# Substitutions in a minibinder against a bacterial dUTPase

The target was a dUTPase from the Terrabacteria group, possibly a single domain of the protein. The site centred on an exposed loop, bordered by helices and a short stretch of strand.

Target sequence: MEINLAPLLLKQRELDADINSRHNVTHESTKTERFLALLVEIGELANATRAFKYWSLKKSESRDVLLDEFADGLHFFLSIAIVFNFAVGKVEYESLPATKEEVNNAFKRVYLRITDLMRKESKRCYIVALKEFLSLGSALEFSAQDITNAYNAKLVVNYDRQQHNY

Starting 79-residue minibinder: NNEDRRQVAYLLSYLTIALKKLAQAIKDGEPRDIINEKIENVLDYIEVIEDKLKRMTGEEPERIMKILAIIRGAVEALQ

Predicted starting complex, target first:
């Protein structure tokens, strides 16, 4: 599977510059907060899937809710690329089976690779973590177009929040 | 159009930052694998900019394409 993140990253940079200006912060002063936010968003996606809750019979949230939570995770992946000035364009990633086992294992790999990125802060670690996150999206049955549309929809909401200070 | 020109200008500024980071890594004597990752990041920015320029018309995009080809050759020689 392939997704072109270059247009999305340009839009993310516009939002990032606006946020930094409005709140008088820098890329370096917010690096830790951006990583923490990413880890939280991955957890919120996991909660929405309910895949790890072996003790519960409750079904996952709706596809629209899952995709919205996934877009929040992508937002912080792109936010982190900005901090390090990583170029991100067309990204190829593996398609995974849409099974509970594959979803749970994909979440585990995403957390592992984000931890590697926090330790090493290299482009290689970033791309590996990003690919695992996109592959998790494939296990949730999201296409590259689904992800792109959800990100763009979330971007409109995020701009609205900044202009109204929400 | 003017939006495309503005976006190319921003991308060129990000490429400039990537080149400065590469130059600093060389100056600091960083390990070869670190220098190679910074080279890759520069080349990835060049690719992103070239992909956008291919969708634009006129002499200015063509001039920028020629400049990027020179930078690509110089950076690849460092590998």
């Amino acid at each position: 599977m392939e997704i072109n993140l270059a247009p999305l990253l340009l839009k993310q940079r516009e939002l990032d510059a606006d946020i930094n200006s409005r709140h008088n912060v820098t890329h370096e002063s917010t690096k830790t907060e951006r990583f923490l936010a990413l880890l939280v968003e991955i957890g919120e996606l996991a909660n929405a899937t309910r895949a790890f809750k072996y003790w519960s019979l409750k079904k996952s949230e709706s596809r629209d809710v899952l995709l919205d939570e996934f877009a929040d995770g992508l937002h912080f992946f792109l936010s982190i690329a900005i901090v390090f000035n990583f170029a991100v364009g067309k990204v190829e990633y593996e398609s995974l089976p849409a099974t509970k086992e594959e979803v749970n294992n994909a979440f585990k790999r995403v957390y592992l690779r984000i931890t590697d990125l926090m330790r090493k802060e290299s482009k290689r670690c970033y791309i590996v973590a990003l690919k695992e996150f996109l592959s998790l999206g494939s296990a949730l049955e999201f296409s590259a177009q689904d992800i792109t549309n959800a990100y763009n929809a979330k971007l409109v909401v995020n701009y609205d929040r900044q202009q109204h200070n929400y | 159009n003017n939006e495309d020109r503005r976006q190319v200008a921003y991308l060129l500024s990000y490429l400039t930052i990537a080149l400065k980071k590469l130059a600093q890594a060389i100056k600091d004597g960083e390990p070869r694998d670190i220098i190679n990752e910074k080279i890759e990041n520069v080349l990835d920015y060049i690719e992103v900019i070239e992909d956008k320029l291919k969708r634009m018309t006129g002499e200015e995009p063509e001039r920028i394409m020629k400049i990027l080809a020179i930078i690509r050759g110089a950076v690849e020689a460092l590998q």

None of these binders was made or tested, and all structures and binding effects are predictions.

The starting binder faced the site with two helices. From helix 1, Leu11, Tyr14 and Ile17 lay against the target's Leu10, Arg13 and Asn85, respectively. From helix 2, Asn41 and Tyr45 met the target's loop from Asn85 to Ala87, while Asp44 formed a salt bridge with its Lys123. Each trial was compared with the parent sequence, meaning the best design up to that point.

## Around the target's Leu10 and Arg13

The first trial modified the binder through Q7Y, and its predicted affinity fell. In helix 1, Gln7 had rested against the target's Leu10, and the bulkier tyrosine did the same without finding a new partner. A like-charge pairing between the binder's Glu3 and the target's Glu14 also disappeared, which should have helped, so the contacts did not explain the decline.

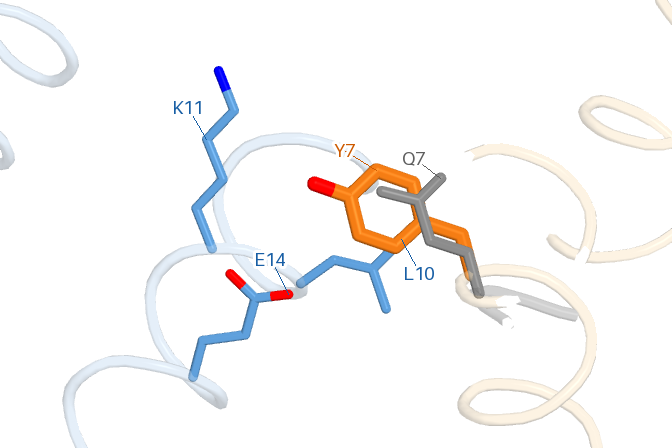
Q7Y near the target's Leu10, Lys11 and Glu14, with the old side chain in gray, the new one in orange and target residues in blue. In every panel, a dashed line is a polar contact in that particular model; the discussion ignores those that don't recur across predictions.

Binding-wise, the K52F variant was predicted to be improved. Lys52 in helix 2 had made no lasting contact, whereas phenylalanine settled against the target's Leu10. Covering an exposed leucine with a nonpolar ring was the likely benefit. This variant became the parent sequence.

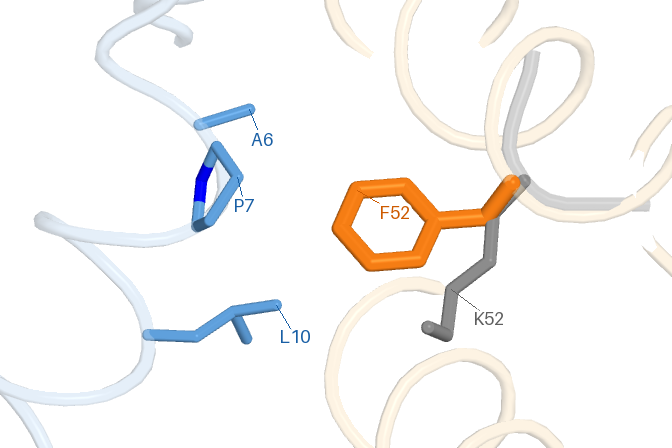
K52F beside the target's Ala6, Pro7 and Leu10.

Next came Y14Q + I17K, and the predicted call was much weaker binding. Tyr14 had lain against the target's Arg13 and made a backbone hydrogen bond with Asn85. Glutamine still bonded to Asn85 but gave up the packing, while Lys17 touched Asn85 as isoleucine had.

The binder's Tyr45 also lost its hydrogen bond to Arg13, and new contacts from its Tyr10 and Ala18 evidently did not compensate. Removing a ring from beside the arginine may have hurt, as may adding a positive charge nearby.

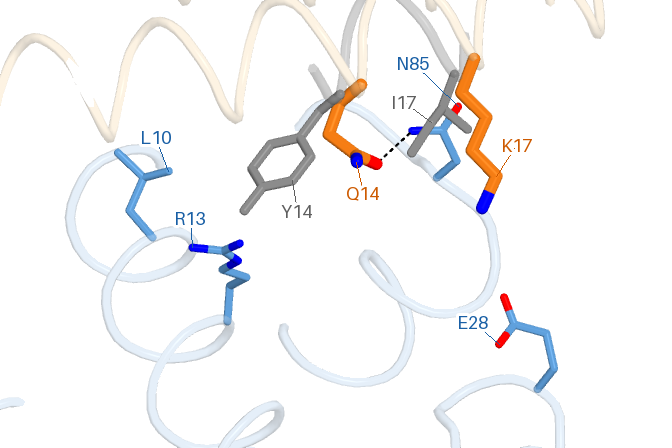
Y14Q + I17K with the target's Leu10, Arg13, Glu28 and Asn85.

## The target's central loop and nearby lysines

In the trial of R5K + Q7A + V48I, the binder was computed to bind more strongly than the parent sequence. Val48 in helix 2 had only grazed the target, but the larger isoleucine sat against its Ala87, Val88 and Gly89. In helix 1, position 5 stayed out of contact and Ala7 merely brushed the target's Leu10. The like-charge pairing of the binder's Glu3 with the target's Glu14 was lost too.

Better filling at position 48 was a plausible cause, though no variant isolated it. All three substitutions were carried forward.

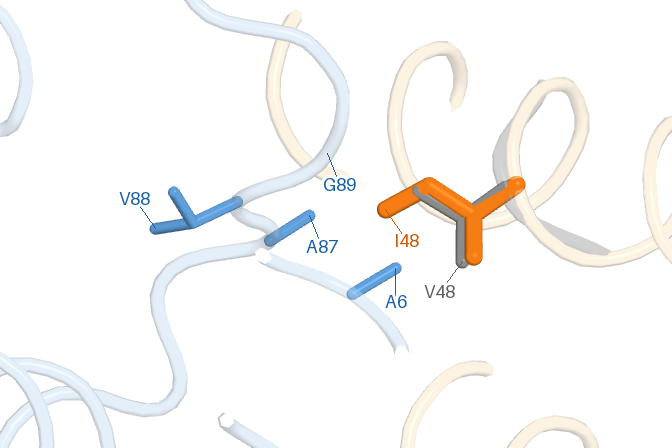
V48I with the target's Ala6, Ala87, Val88 and Gly89.

When A18L + E37Q went into the binder, predicted affinity fell sharply. Ala18 in helix 1 had just reached the target's Asn85. Glu37 in helix 2 had lain against the target's Ser122 and Lys123, hydrogen bonding to the lysine's backbone. The variant had no reliable placement on the target, so its contacts could not be read. Crowding by leucine and the loss of a negative charge beside a basic patch were both possible causes.

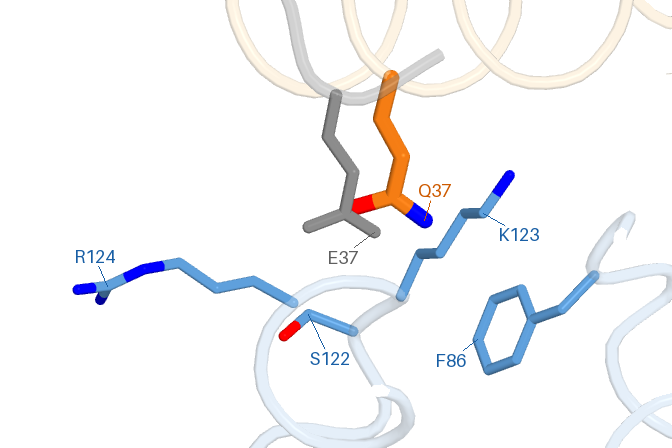
E37Q near the target's Phe86, Ser122, Lys123 and Arg124.

With the binder modified through A18S + R32K, modelled affinity held about steady. Serine skimmed the target's Asn85 just as alanine had, and position 32 in helix 2 made no stable contact with either side chain. These conservative substitutions were not kept.

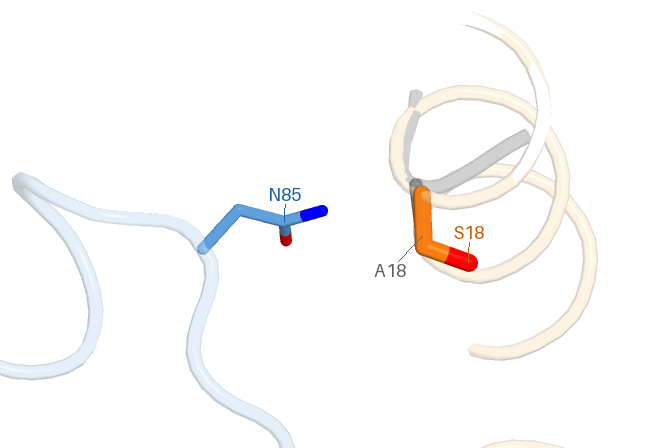
A18S next to the target's Asn85.

For binding, the K20E + D33E variant was predicted to be an improvement. Asp33 in helix 2 had scarcely reached the target's Lys120, while glutamate, one methylene longer, formed a salt bridge with it. Position 20 in helix 1 remained out of contact. The extra reach offered a natural explanation, although the charge reversal at 20 could also have contributed. The pair entered the parent sequence.

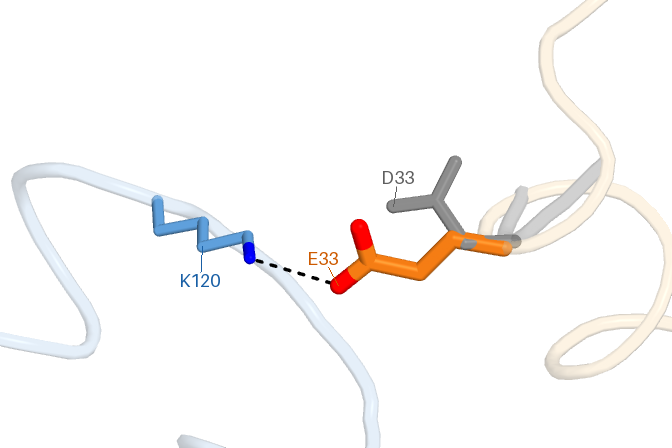
D33E with the target's Lys120.

For A18G + N41D, the predicted call was reduced binding. Asn41 had hydrogen bonded to the backbone of the target's Asn85 and Ala87, and to Lys123. Aspartate kept the Ala87 bond and the packing on Phe86 and Lys123, and it formed a salt bridge with that lysine. It lost the Asn85 bond, however, while the binder's Tyr45 gained one to the Phe86 backbone.

Unlike asparagine, a charged aspartate side chain cannot donate a hydrogen bond to a backbone carbonyl, which may have mattered. Gly18 still brushed Asn85, but glycine could also have loosened helix 1.

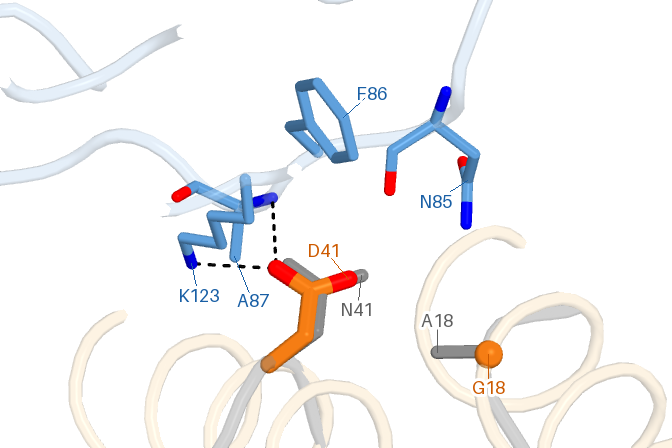
A18G + N41D with the target's Asn85, Phe86, Ala87 and Lys123.

## Where the binder's two helices met the loop

Evaluated next, N36E + Y45F was expected to bind about as strongly as the parent sequence. Position 36 in helix 2 had no stable partner before or after. Phe45 lost the tyrosine's hydrogen bonds to the target's Arg13 and Asn85 but still covered Asn85, Phe86 and Ala87, suggesting that the ring mattered more than the hydroxyl. The parent sequence stayed as it was.

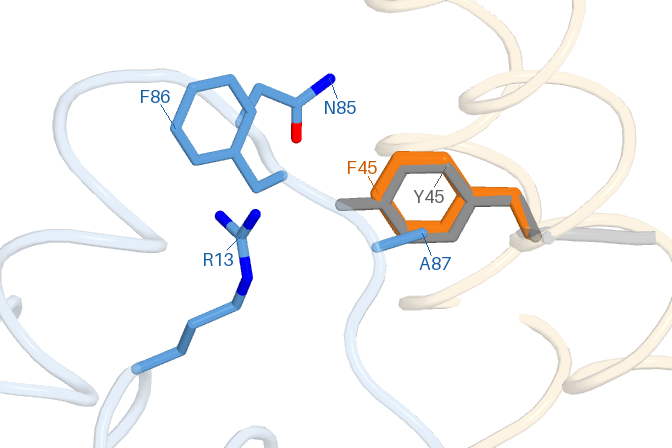
Y45F with the target's Arg13, Asn85, Phe86 and Ala87.

Putting Y14R + E37Q + N41Y into the binder lowered predicted affinity steeply. The parent sequence had used these positions to pack on the target's Arg13 and to hydrogen bond with its loop and Lys123. No trustworthy arrangement emerged for the variant. Arg14 might have repelled the target's Arg13, and Tyr41 might have been too large for the asparagine's place, but the three effects could not be separated.

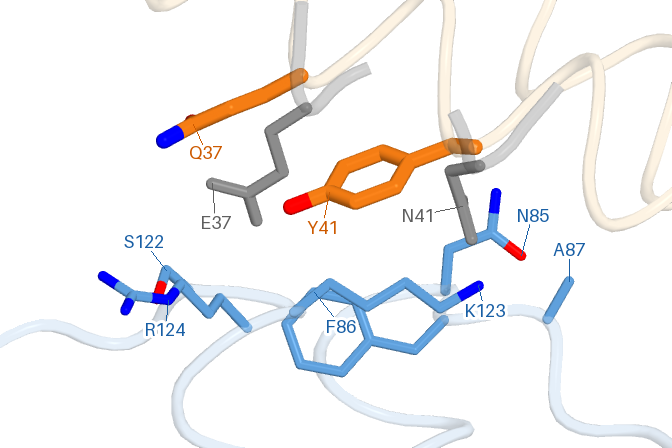
E37Q and N41Y near the target's loop from Asn85 to Ala87 and its Ser122, Lys123 and Arg124.

Modified through E37I + Y45L, the binder showed a large fall in computed affinity. Isoleucine had no polar group to replace Glu37's bond to the target's Lys123 backbone, and leucine lacked the flat ring that had covered the loop. The model could not place this variant with confidence, leaving either loss as a possible cause.

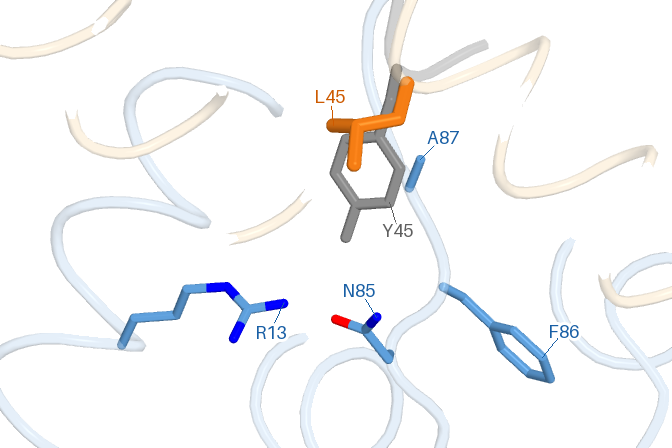
Y45L with the target's Arg13, Asn85, Phe86 and Ala87.

Binding-wise, the variant with Y45F alone was predicted to be essentially unchanged. Again the hydrogen bonds to the target's Arg13 and Asn85 vanished while the loop packing stayed. With no second substitution to mask an effect, the hydroxyl appeared dispensable. The parent sequence retained tyrosine.

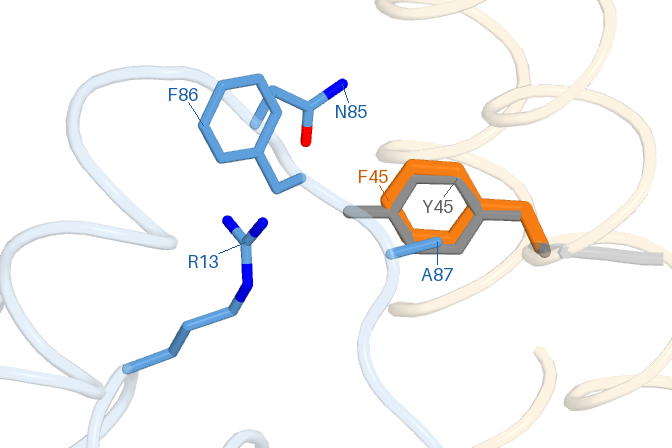
Y45F alone beside the target's Arg13, Asn85, Phe86 and Ala87.

The predicted call on I17T was little or no effect on binding. Threonine leaned on the target's Asn85 as isoleucine had, so a smaller, more polar branched side chain seemed sufficient at this helix 1 position. It was not carried forward.

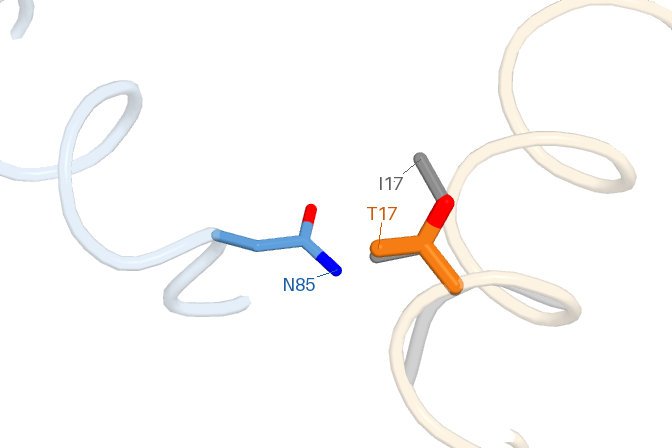
I17T next to the target's Asn85.

The trial of A7E + Y45N gave a binder computed to bind far more weakly than the parent sequence. Glu7 lost alanine's light touch on the target's Leu10. Asn45 kept only the packing on Ala87, giving up tyrosine's contacts with Arg13, Asn85 and Phe86. Elsewhere, the binder's Phe52 left Leu10 and its Ile48 picked up the target's Ala6. Losing the ring may have shifted helix 2, although Glu7 could have shared the blame.

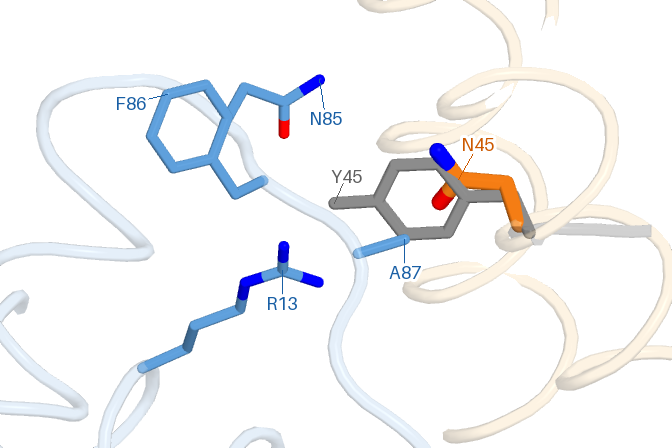
Y45N with the target's Arg13, Asn85, Phe86 and Ala87.

When Y14T + E37K + N41F was put into the binder, predicted affinity dropped heavily, and no dependable binding geometry was found. Threonine removed the ring that had met the target's Arg13. Lysine replaced the acid that had bonded to the target's Lys123 backbone, and phenylalanine could not make Asn41's side-chain hydrogen bonds to the loop. Any of these could have contributed.

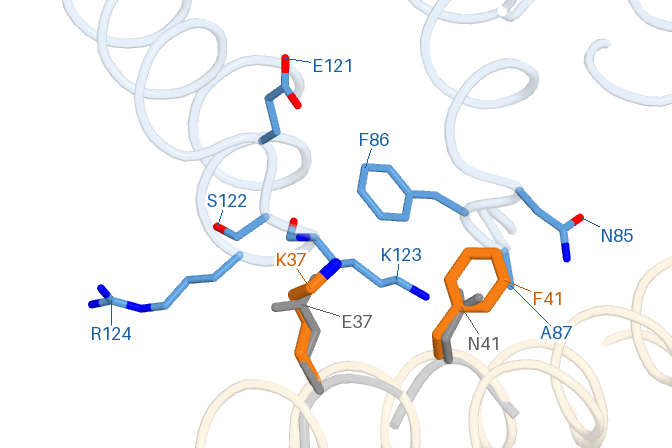
E37K and N41F, with the variant overlaid on the parent sequence's pose, near the target's Asn85 to Ala87 and Glu121 to Arg124.

## What the target's surface favored

The best design carried R5K + Q7A + K20E + D33E + V48I + K52F. It was predicted to bind far better than the starting binder, with a confidently modelled interface.

Final sequence: NNEDKRAVAYLLSYLTIALEKLAQAIKDGEPREIINEKIENVLDYIEIIEDFLKRMTGEEPERIMKILAIIRGAVEALQ

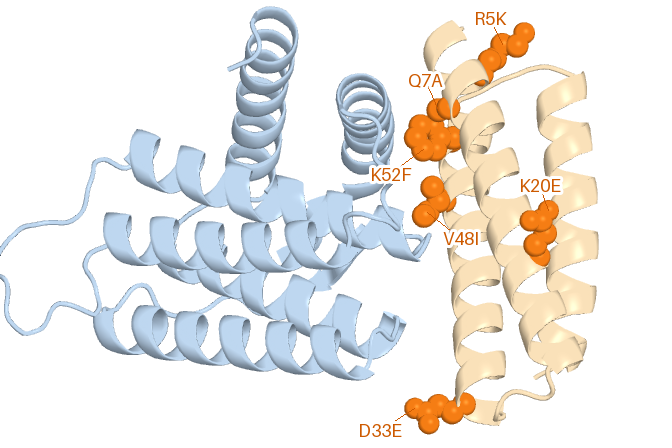
The whole final complex, with the target in pale blue, the binder in pale orange and the side chains that differ from the start as orange spheres.

The predictions favored an aromatic ring, tyrosine or phenylalanine, at binder position 45 over the target's central loop. Beside it, they favored Asn41 for hydrogen bonds to the loop backbone and Tyr14 against the target's Arg13. Nonpolar side chains suited the neighboring surface, with the binder's Leu11 and Phe52 on the target's Leu10 and its Ile48 against Ala87 to Gly89. The single substitution at 52 gave the clearest evidence for this.

Acidic residues faced the target's lysines: Glu33 paired with Lys120, Asp44 with Lys123 and Asp51 with Lys90, while Glu37 bonded to the Lys123 backbone. Binder position 17 tolerated threonine, and position 18 tolerated serine.

The predictions argued against tyrosine at binder position 7. They also disfavored replacing Tyr14, Glu37 or Asn41, removing the ring at 45, and placing leucine or glycine at 18, though these warnings all came from combined substitutions.